Q: What is the target, and where does the binder sit?

A: It is an Actinomycetota hydroxylase for the synthesis of 2-methylthio-cis-ribozeatin in tRNA. The site is a mostly helical surface, against which a 94-residue minibinder lays two helices. All structures and binding effects discussed here are computed predictions, not laboratory measurements.

Q: The target sequence is: MSKEPADAAEPRPEPPADPSAEEPRDALYHEGVVDLLGVLAYAELSAFSRLAADSEMAPKQPLKAQLAGVAVAEFHHYERIVRALTELGADPELAMAPFVPAIDSFHERTKPATWLEGLVKAYIGDGLAADFYREIARYVDEPVRGIVLTSLEDAERADFVVHVVREAIKEDPRVAGRLALFGRRMLGESLTQAQQVAVERDGLAALVVGGNGRPGADLAEVARMFARLTDRHTERMTRLGLAA

The starting binder, our first lead, is: GDDDDDDDDDEEELEELLKEYREFSEEQRERHDKLFDKVESKISGGPSNSFLGRPYLFVYDFFLAVQEFFEAFFEAFLEELEELEEEDEEEERR

Modelled complex:
Amino acid sequence: MSKEPADAAEPRPEPPADPSAEEPRDALYHEGVVDLLGVLAYAELSAFSRLAADSEMAPKQPLKAQLAGVAVAEFHHYERIVRALTELGADPELAMAPFVPAIDSFHERTKPATWLEGLVKAYIGDGLAADFYREIARYVDEPVRGIVLTSLEDAERADFVVHVVREAIKEDPRVAGRLALFGRRMLGESLTQAQQVAVERDGLAALVVGGNGRPGADLAEVARMFARLTDRHTERMTRLGLAA
Amino acid sequence: GDDDDDDDDDEEELEELLKEYREFSEEQRERHDKLFDKVESKISGGPSNSFLGRPYLFVYDFFLAVQEFFEAFFEAFLEELEELEEEDEEEERR
């Protein structure tokens, strides 16, 4: 026997559940996990690049340093996700590649025109991304779920944005209308990006759908996901002083 | 002089905001329609009611949910901005 052909296996009469019936299910789940980590990795890498560029608009050195610190945190999250991809046997560059056009388009369509818009983008964009990935993480197993959720933690670094934006509105209430429009653009472009990814990546959609023994979302749960997302977005806008 | 500039700037800024919001809404609808055509094409060309077809049906339901949300969300914001424009016009007439 020079080779071990799989078709030479000796099936037993009345065996336990056929293990080969589970392999397509596991492969689709694995594909979805690689896609999730790939899109998250590129989202964090591109966020680093855009936040670093936006920090050049800062009117004072301490504010530049604060936004740069947000950017650095995104890069460290990217590094953790790349390690996770490698540990799963995936090539990080190949895993990210399908998402480059959608994420780059999002950033071009949400390019801030002012320092204050840059701050709103940092705060709202980070929040929307965290909400989307937190929802999807519910449908993956450990240790991947923990890796994703840890990469979304942004304890306290966004608090300076709330203060700066609220003070700017106090000094010139006219900026509130422009910033509110920009925040709504952030939400709309984020949802369109999610739609584009869902159409193009069967594995990611399959994570949320579930099936074959895995839990999934039905239409009522999709509606609840949107309700949670919009409630949290409204809370962030209100914290910035933009829902008044 | 300086008192006239404030009123004109506010009204012009509100009209510009409304224009940009309407343009954004039109862009989103067009992009949504193009993406939705792709979803419908995948459903029509793929196996129906099969295990491999379930992700496409979920994506279809996801698009419908996003569409319904956008219609309600954009309409409410437009009404808010138009109310602000009407209040400014009433103040000018007084």
């Amino acid at each position: 026997m020079s080779k071990e052909p799989a078709d030479a296996a000796e099936p037993r009469p009345e065996p336990p559940a056929d293990p080969s019936a589970e392999e397509p299910r596991d492969a689709l789940y694995h594909e979805g996990v690689v896609d999730l980590l790939g899109v998250l990795a590129y989202a964090e890498l591109s966020a680093f690049s855009r936040l670093a560029a936006d920090s050049e608009m800062a009117p004072k050195q301490p504010l530049k340093a604060q936004l740069a610190g947000v950017a650095v945190a995104e890069f460290h999250h990217y590094e953790r996700i790349v390690r996770a991809l490698t540990e799963l046997g995936a090539d990080p560059e190949l895993a990210m590649a399908p998402f480059v056009p959608a994420i780059d388009s999002f950033h071009e369509r949400t390019k801030p025109a002012t320092w204050l818009e840059g701050l709103v983008k940092a705060y709202i964009g980070d929040g929307l991304a965290a909400d989307f990935y937190r929802e999807i993480a519910r449908y993956v197993d450990e240790p991947v779920r923990g890796i994703v959720l840890t990469s979304l933690e942004d304890a306290e670094r966004a608090d300076f944005v709330v203060h700066v934006v609220r003070e700017a509105i106090k000094e010139d209430p006219r900026v509130a209308g422009r910033l509110a429009l920009f925040g709504r653009r952030m939400l709309g472009e984020s949802l369109t990006q999610a739609q584009q990814v869902a159409v193009e990546r069967d594995g990611l959609a399959a994570l949320v759908v579930g099936g074959n023994g895995r839990p999934g979302a039905d239409l009522a749960e999709v509606a609840r996901m949107f309700a949670r997302l919009t409630d949290r977005h409204t809370e962030r806008m209100t914290r910035l002083g933009l829902a008044a | 002089g300086d008192d006239d500039d404030d009123d004109d700037d506010d009204e012009e800024e509100l009209e510009e905001l409304l224009k940009e919001y309407r343009e954004f809404s039109e862009e989103q609808r067009e992009r949504h329609d193009k993406l939705f055509d792709k979803v419908e094409s995948k459903i029509s060309g793929g196996p129906s009611n099969s295990f491999l077809g379930r992700p496409y049906l979920f994506v279809y339901d996801f698009f419908l949910a996003v569409q319904e949300f956008f219609e309600a969300f954009f309409e409410a914001f437009l009404e808010e901005l138009e109310e602000l424009e009407e209040e400014d016009e009433e103040e000018e007439r007084r």

Changes are always in the binder, and residues numbered above 94 are the target's. What does F24M+R54K+F77W do?

A: Predicted affinity falls. On helix 1, M24 keeps target R185 but trades G188 and E189 for L181 and R184. On helix 2, W77 leaves L181 and R184 for A244, and K54 finds no lasting partner. The binder shifts and Q28 loses its hydrogen bonds, so the start remains the current lead.

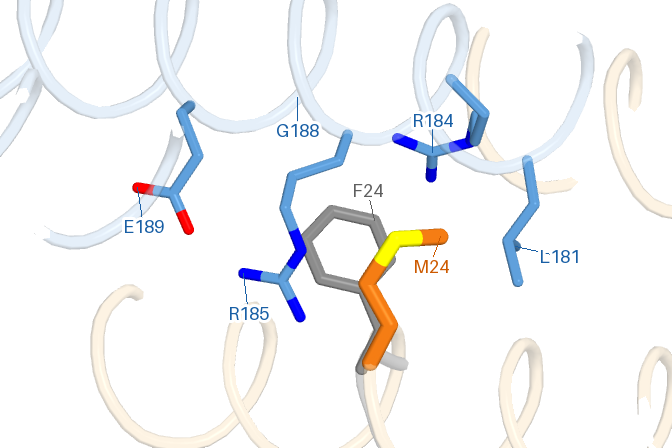
F24M near target L181, R184, R185, G188 and E189, with the old side chain gray, the new one orange and the target blue. Dashes in these pictures mark polar contacts in a single prediction; the description keeps to bonds found in a majority of the models.

Q: What about E20R+F63L?

A: The predicted effect is negative. In the lead, E20 forms a salt bridge with target R178, and F63 rests on Q195 and V199. The mutant cannot be placed reliably, so repulsion between arginines and reduced packing from leucine are only inferences.

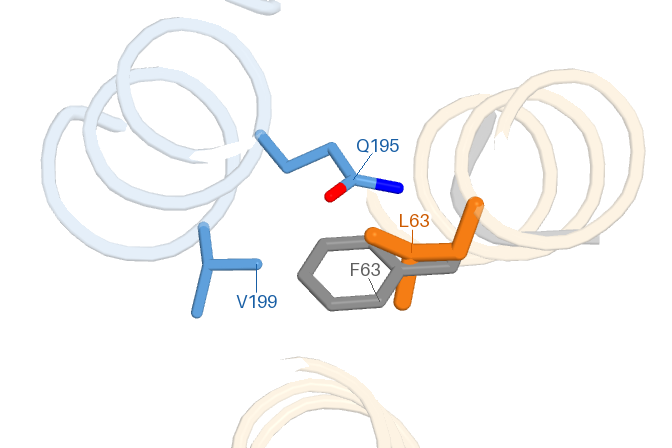
F63L beside target Q195 and V199.

Q: And L17G+R31Y+K42A?

A: Predicted affinity falls sharply, and the binding geometry is uncertain. In the lead, L17 covers target G177, R178 and L181, R31 pairs with E189, and K42 hydrogen-bonds to the V199 backbone. Each change could remove an anchor, and glycine also tends to loosen a helix.

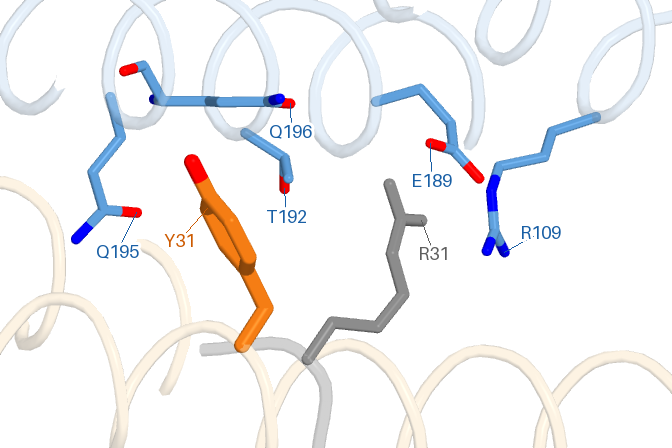
R31Y with target R109, E189 and T192.

Q: How does F24M+H32Y+F58L fare?

A: It is computed to be strongly unfavorable. It removes the F24 ring from target R185, G188 and E189, and the F58 ring from V208, V209 and V222, while H32 only grazes Q195 to begin with. Lost aromatic packing is plausible, but no dependable model of the complex supports that.

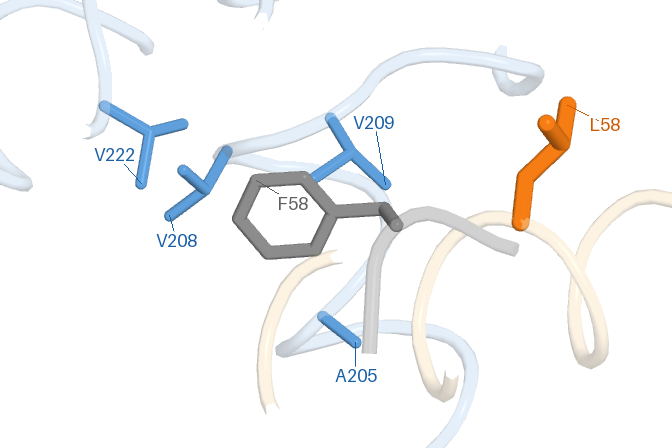
F58L with target A205, V208, V209 and V222.

Q: What happens with F63Y+E80K?

A: The modelled interaction gets much weaker, with no trustworthy placement. Tyrosine adds a hydroxyl where F63 meets target Q195 and V199, which may be costly to bury. E80 has no stable contact, though reversing its charge could matter against an arginine-rich site.

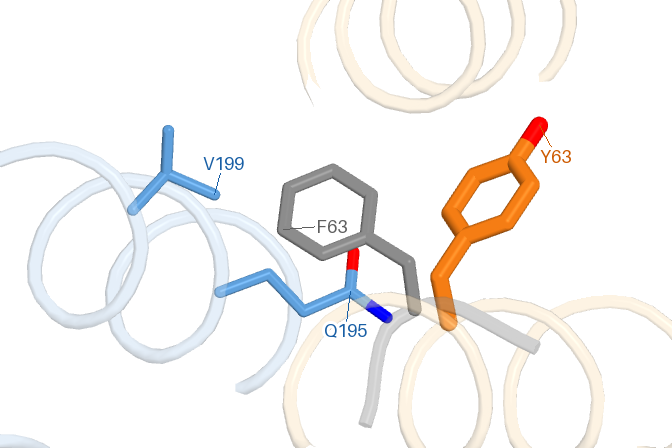
F63Y beside target Q195 and V199.

Q: And with E20D+F69H+F70Y?

A: The modelled interface deteriorates. The shorter D20 loses the salt bridge to target R178, and the more polar H69 gives up the packing on L187, L191 and T230. The binder moves, with Y70 now against R184, L187 and G188 and off L191. Reach at position 20 and nonpolar bulk at 69 may both count.

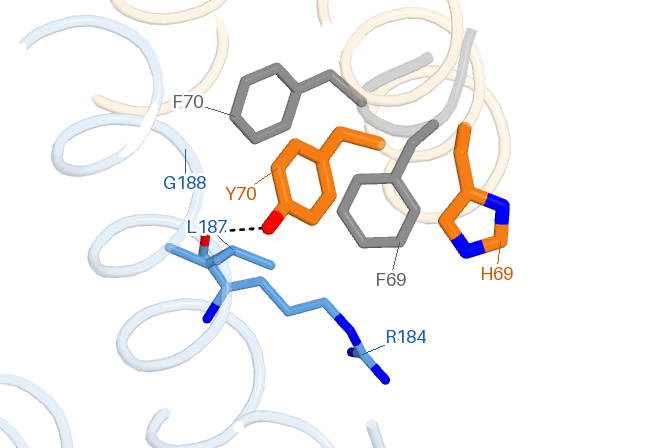
F70Y and F69H near target R184, L187 and G188, with the old binder superimposed on the new pose.

Q: What does R31W+V66T give?

A: Predicted affinity falls, and the mutant's position is unresolved. Tryptophan cannot replace R31's salt bridge to target E189, and threonine puts a hydroxyl where V66 touches Q195 and F226. Either could be responsible. The start is still the current lead.

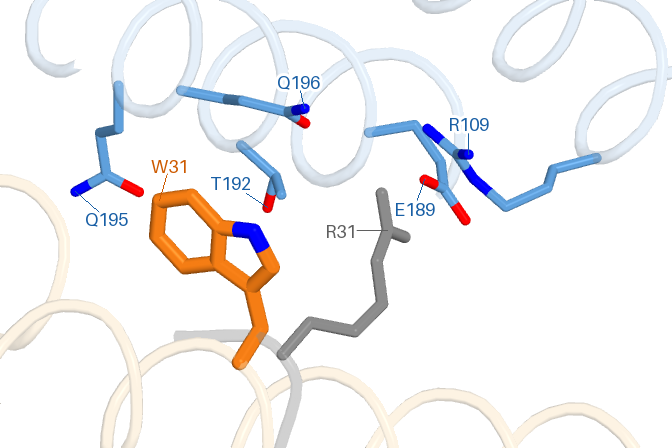
R31W with target R109, E189 and T192.

Q: How about L17I+V66I+F70Y?

A: Predicted affinity rises, and this becomes the current lead. I17 keeps target G177, R178 and L181, and I66 keeps Q195 and F226. Y70 stays on L191 but no longer packs against G188, while Y21 gains a hydrogen bond to R184. That bond or a snugger isoleucine fit may help, but no single change can take the credit.

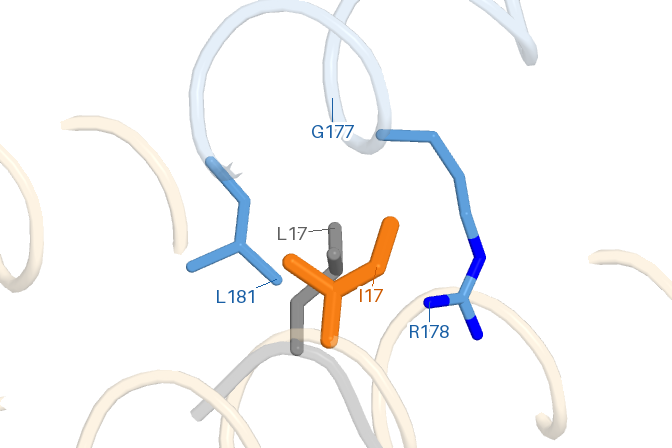
L17I against target G177, R178 and L181.

Q: On that background, what does H32Q+L35N do?

A: The modelled interaction gets weaker. H32's hydrogen bond to target Q195 gives way to a glancing contact. N35 still meets Q195 and Q196, but with less nonpolar surface. Y21 and Q28 also lose their bonds to R184 and the G188 backbone, which a new bond from Q28 to E189 apparently does not offset.

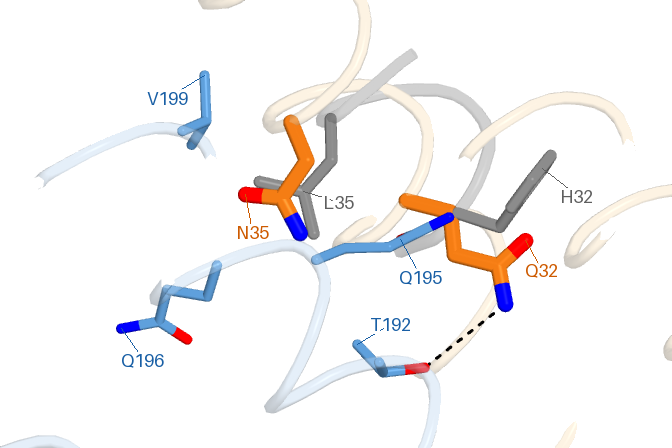
L35N and H32Q with target T192, Q195, Q196 and V199.

Q: And I17Y+R54K+F77V?

A: The predicted effect is negative. Y17 keeps target L181 and hydrogen-bonds to R184, but leaves G177 and R178. Meanwhile Y21 loses its own bond to R184, and E13 its salt bridge to R178. K54 retains V209, while the small V77 loses A180. The new bond seems to be an exchange more than a gain.

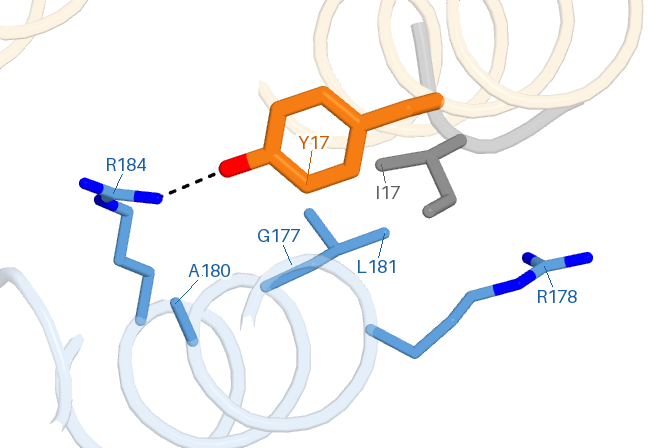
I17Y among target G177, R178, A180, L181 and R184.

Q: What comes of F24L+L35M+A76L?

A: The modelled interface deteriorates markedly. L24 holds target R185 but loses R184, M35 slides from Q195 toward V199, and L76 makes no lasting contact. The binder repositions, and Q28 loses its hydrogen bonds to G188 and T192, which may be part of the cost.

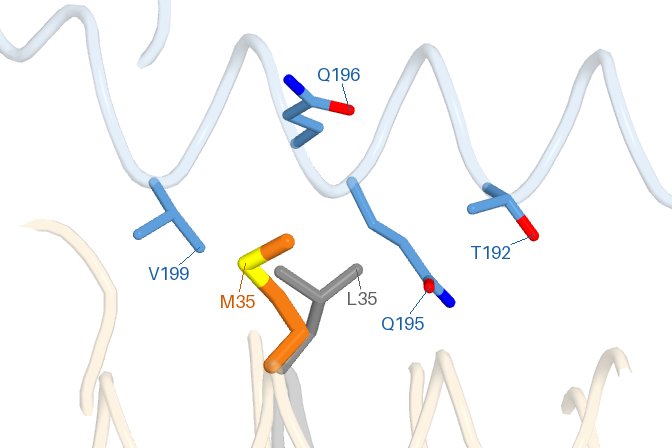
L35M with target T192, Q195, Q196 and V199.

Q: What about F58R+F77W?

A: It is computed to be unfavorable. R58 keeps target V209 and hydrogen-bonds to the A217 backbone, but abandons V208 and V222. W77 keeps A180 and R184 and adds L181, though Y21's bond to R184 disappears. A charged side chain probably suits the valine patch less well than a phenyl ring.

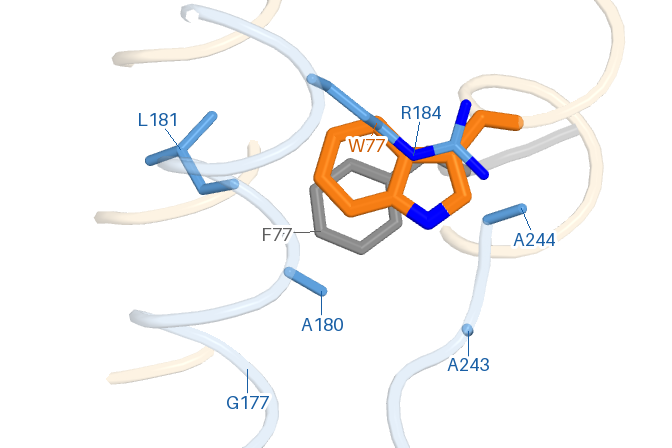
F77W near target A180, L181, R184 and A244.

Q: How does Y21R+F62P fare?

A: Predicted affinity falls steeply, and no reliable binding mode emerges. In the lead, Y21 lies on target L181 and bonds to R184, where an arginine could be repelled. F62 sits on A194 from within helix 2, and proline, lacking a backbone amide hydrogen, may disrupt that helix.

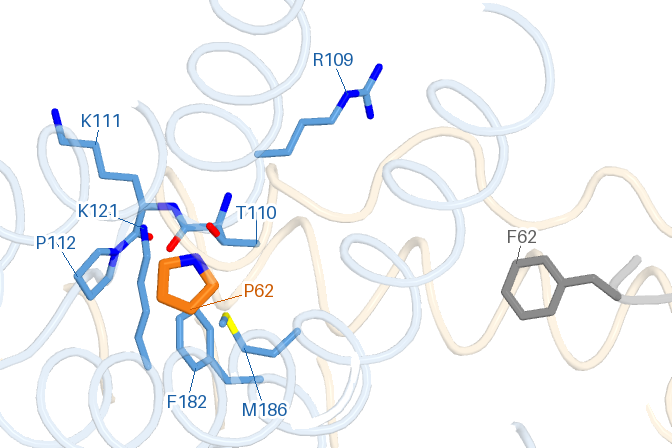
F62P with the mutant superimposed on the earlier design's pose, showing target R109, T110, K111, P112, K121, F182 and M186.

Q: And F24M+E85L?

A: The modelled interaction gets weaker. M24 touches target R184 and R185 just as F24 does, and position 85 has no steady partner either way, so the direct contacts do not explain it. Q28 again loses its bonds to G188 and T192, suggesting an indirect effect.

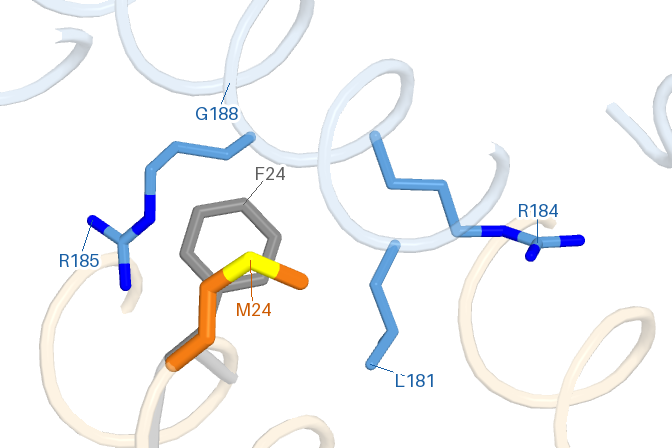
F24M with target L181, R184, R185 and G188.

Q: What does E16M+F77Y do?

A: Predicted affinity falls. Position 16 only skims target R178 before and after, although methionine removes a negative charge near it. Y77 merely brushes L181 and R184, whereas F77 sits against A180 and R184, so the hydroxyl may unsettle the ring.

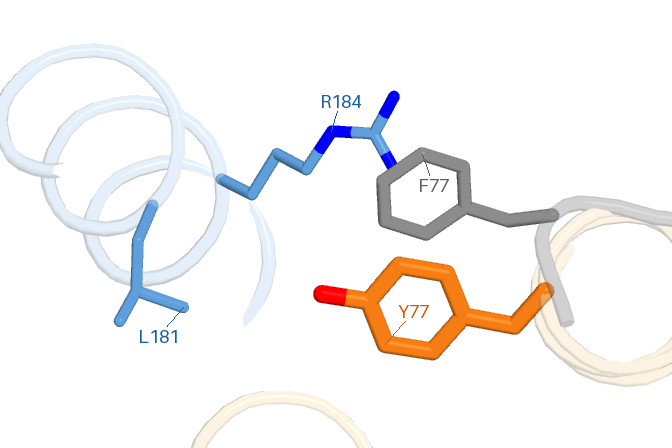
F77Y near target L181 and R184, with the old binder superimposed on the new pose.

Q: What happens with F58L+F77M?

A: The predicted effect is strongly negative. L58 keeps target V209 but swaps V208 and V222 for D218 and L219, and M77 keeps R184 but loses A180. Y21's bond to R184 also goes. The phenyl rings seem to fit these spots better, though their contributions cannot be separated.

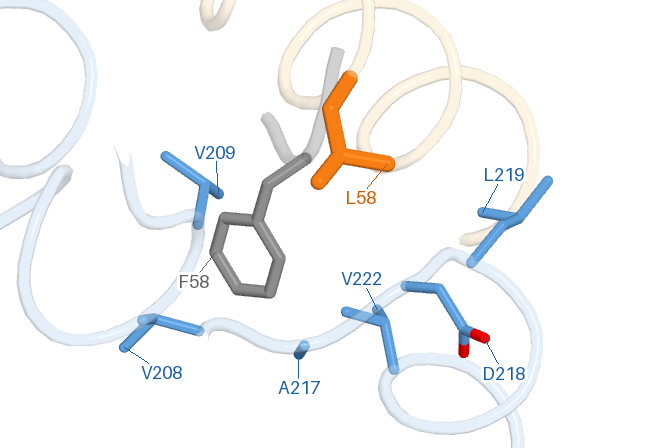
F58L among target V208, V209, D218, L219 and V222.

Q: And Y56R+E80Q?

A: The modelled interface improves, making this the current lead. Y56 hardly reaches target D202, whereas R56 lies against it and forms a salt bridge. Binder L52 also gains contact with target L28 and D202. Q80 loses only a faint touch on A243. The charge pair is the likelier cause, but neither change appears alone.

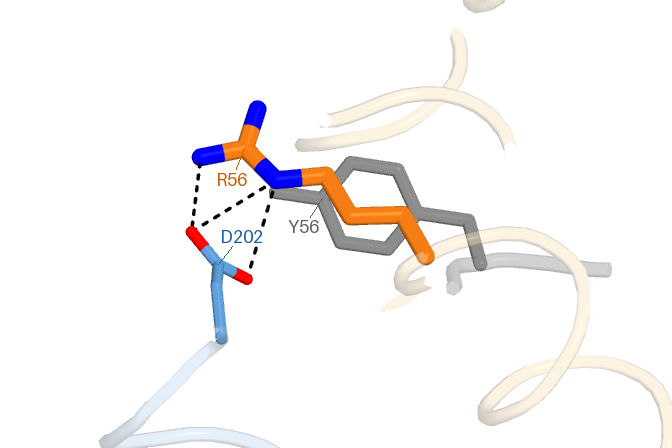
Y56R beside target D202.

Q: From there, what does L35N+F58R+F73L give?

A: The modelled interaction gets much weaker. N35 replaces packing on target Q196 with fleeting contacts, and R58 again trades V208 and V222 for the A217 backbone. L73 keeps L187 and its backbone hydrogen bond to R184, but no longer packs against that arginine. The packing losses plausibly add up.

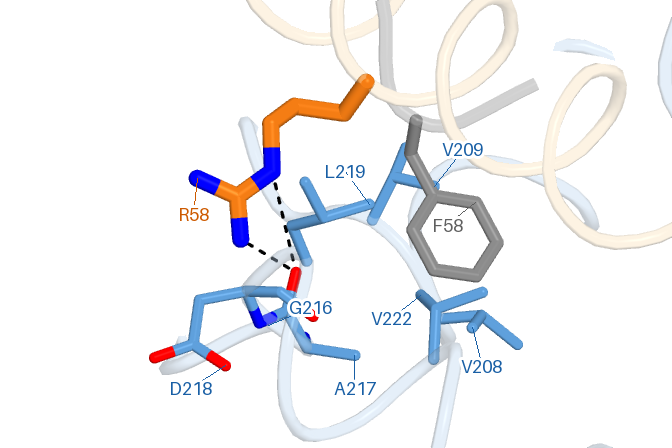
F58R among target V208, V209, A217 and V222.

Q: Which design comes out best overall?

A: The one carrying L17I+Y56R+V66I+F70Y+E80Q. Its predicted affinity is far above the start's, and its interface is modelled with confidence.

Its sequence is: GDDDDDDDDDEEELEEILKEYREFSEEQRERHDKLFDKVESKISGGPSNSFLGRPRLFVYDFFLAIQEFYEAFFEAFLEQLEELEEEDEEEERR

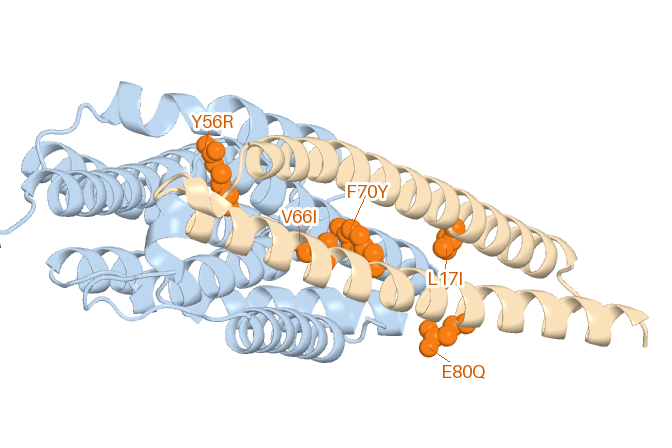
The whole final complex, with the target pale blue, the binder pale orange and side chains that differ from the start as orange spheres.

Q: What does this target want from a binder?

A: The predictions favor nonpolar packing along helix 2: F58 on target V208, V209 and V222, F63 on Q195 and V199, I66 and F69 around L191 and F226, F73 on L187, and F77 on A180 and R184. Y70 can bond to the G188 backbone, though F70Y appears in both a favorable and an unfavorable mutant. On helix 1, they favor aliphatic side chains at 17 and 35 and phenylalanine at 24.

Around that core, they favor complementary charges, with E13 and E20 at target R178, E27 at R109, R31 at E189 and R56 at D202. Hydrogen bonds run from Y21 to R184, from Q28 to G188 and T192, and from H32 to Q195.

Since every mutant combines changes, advice on single positions is inferred. The predictions argue against replacing the phenylalanines at 24, 58 and 77, making the core polar or charged, facing target arginines with more arginine, and putting glycine or proline inside the helices.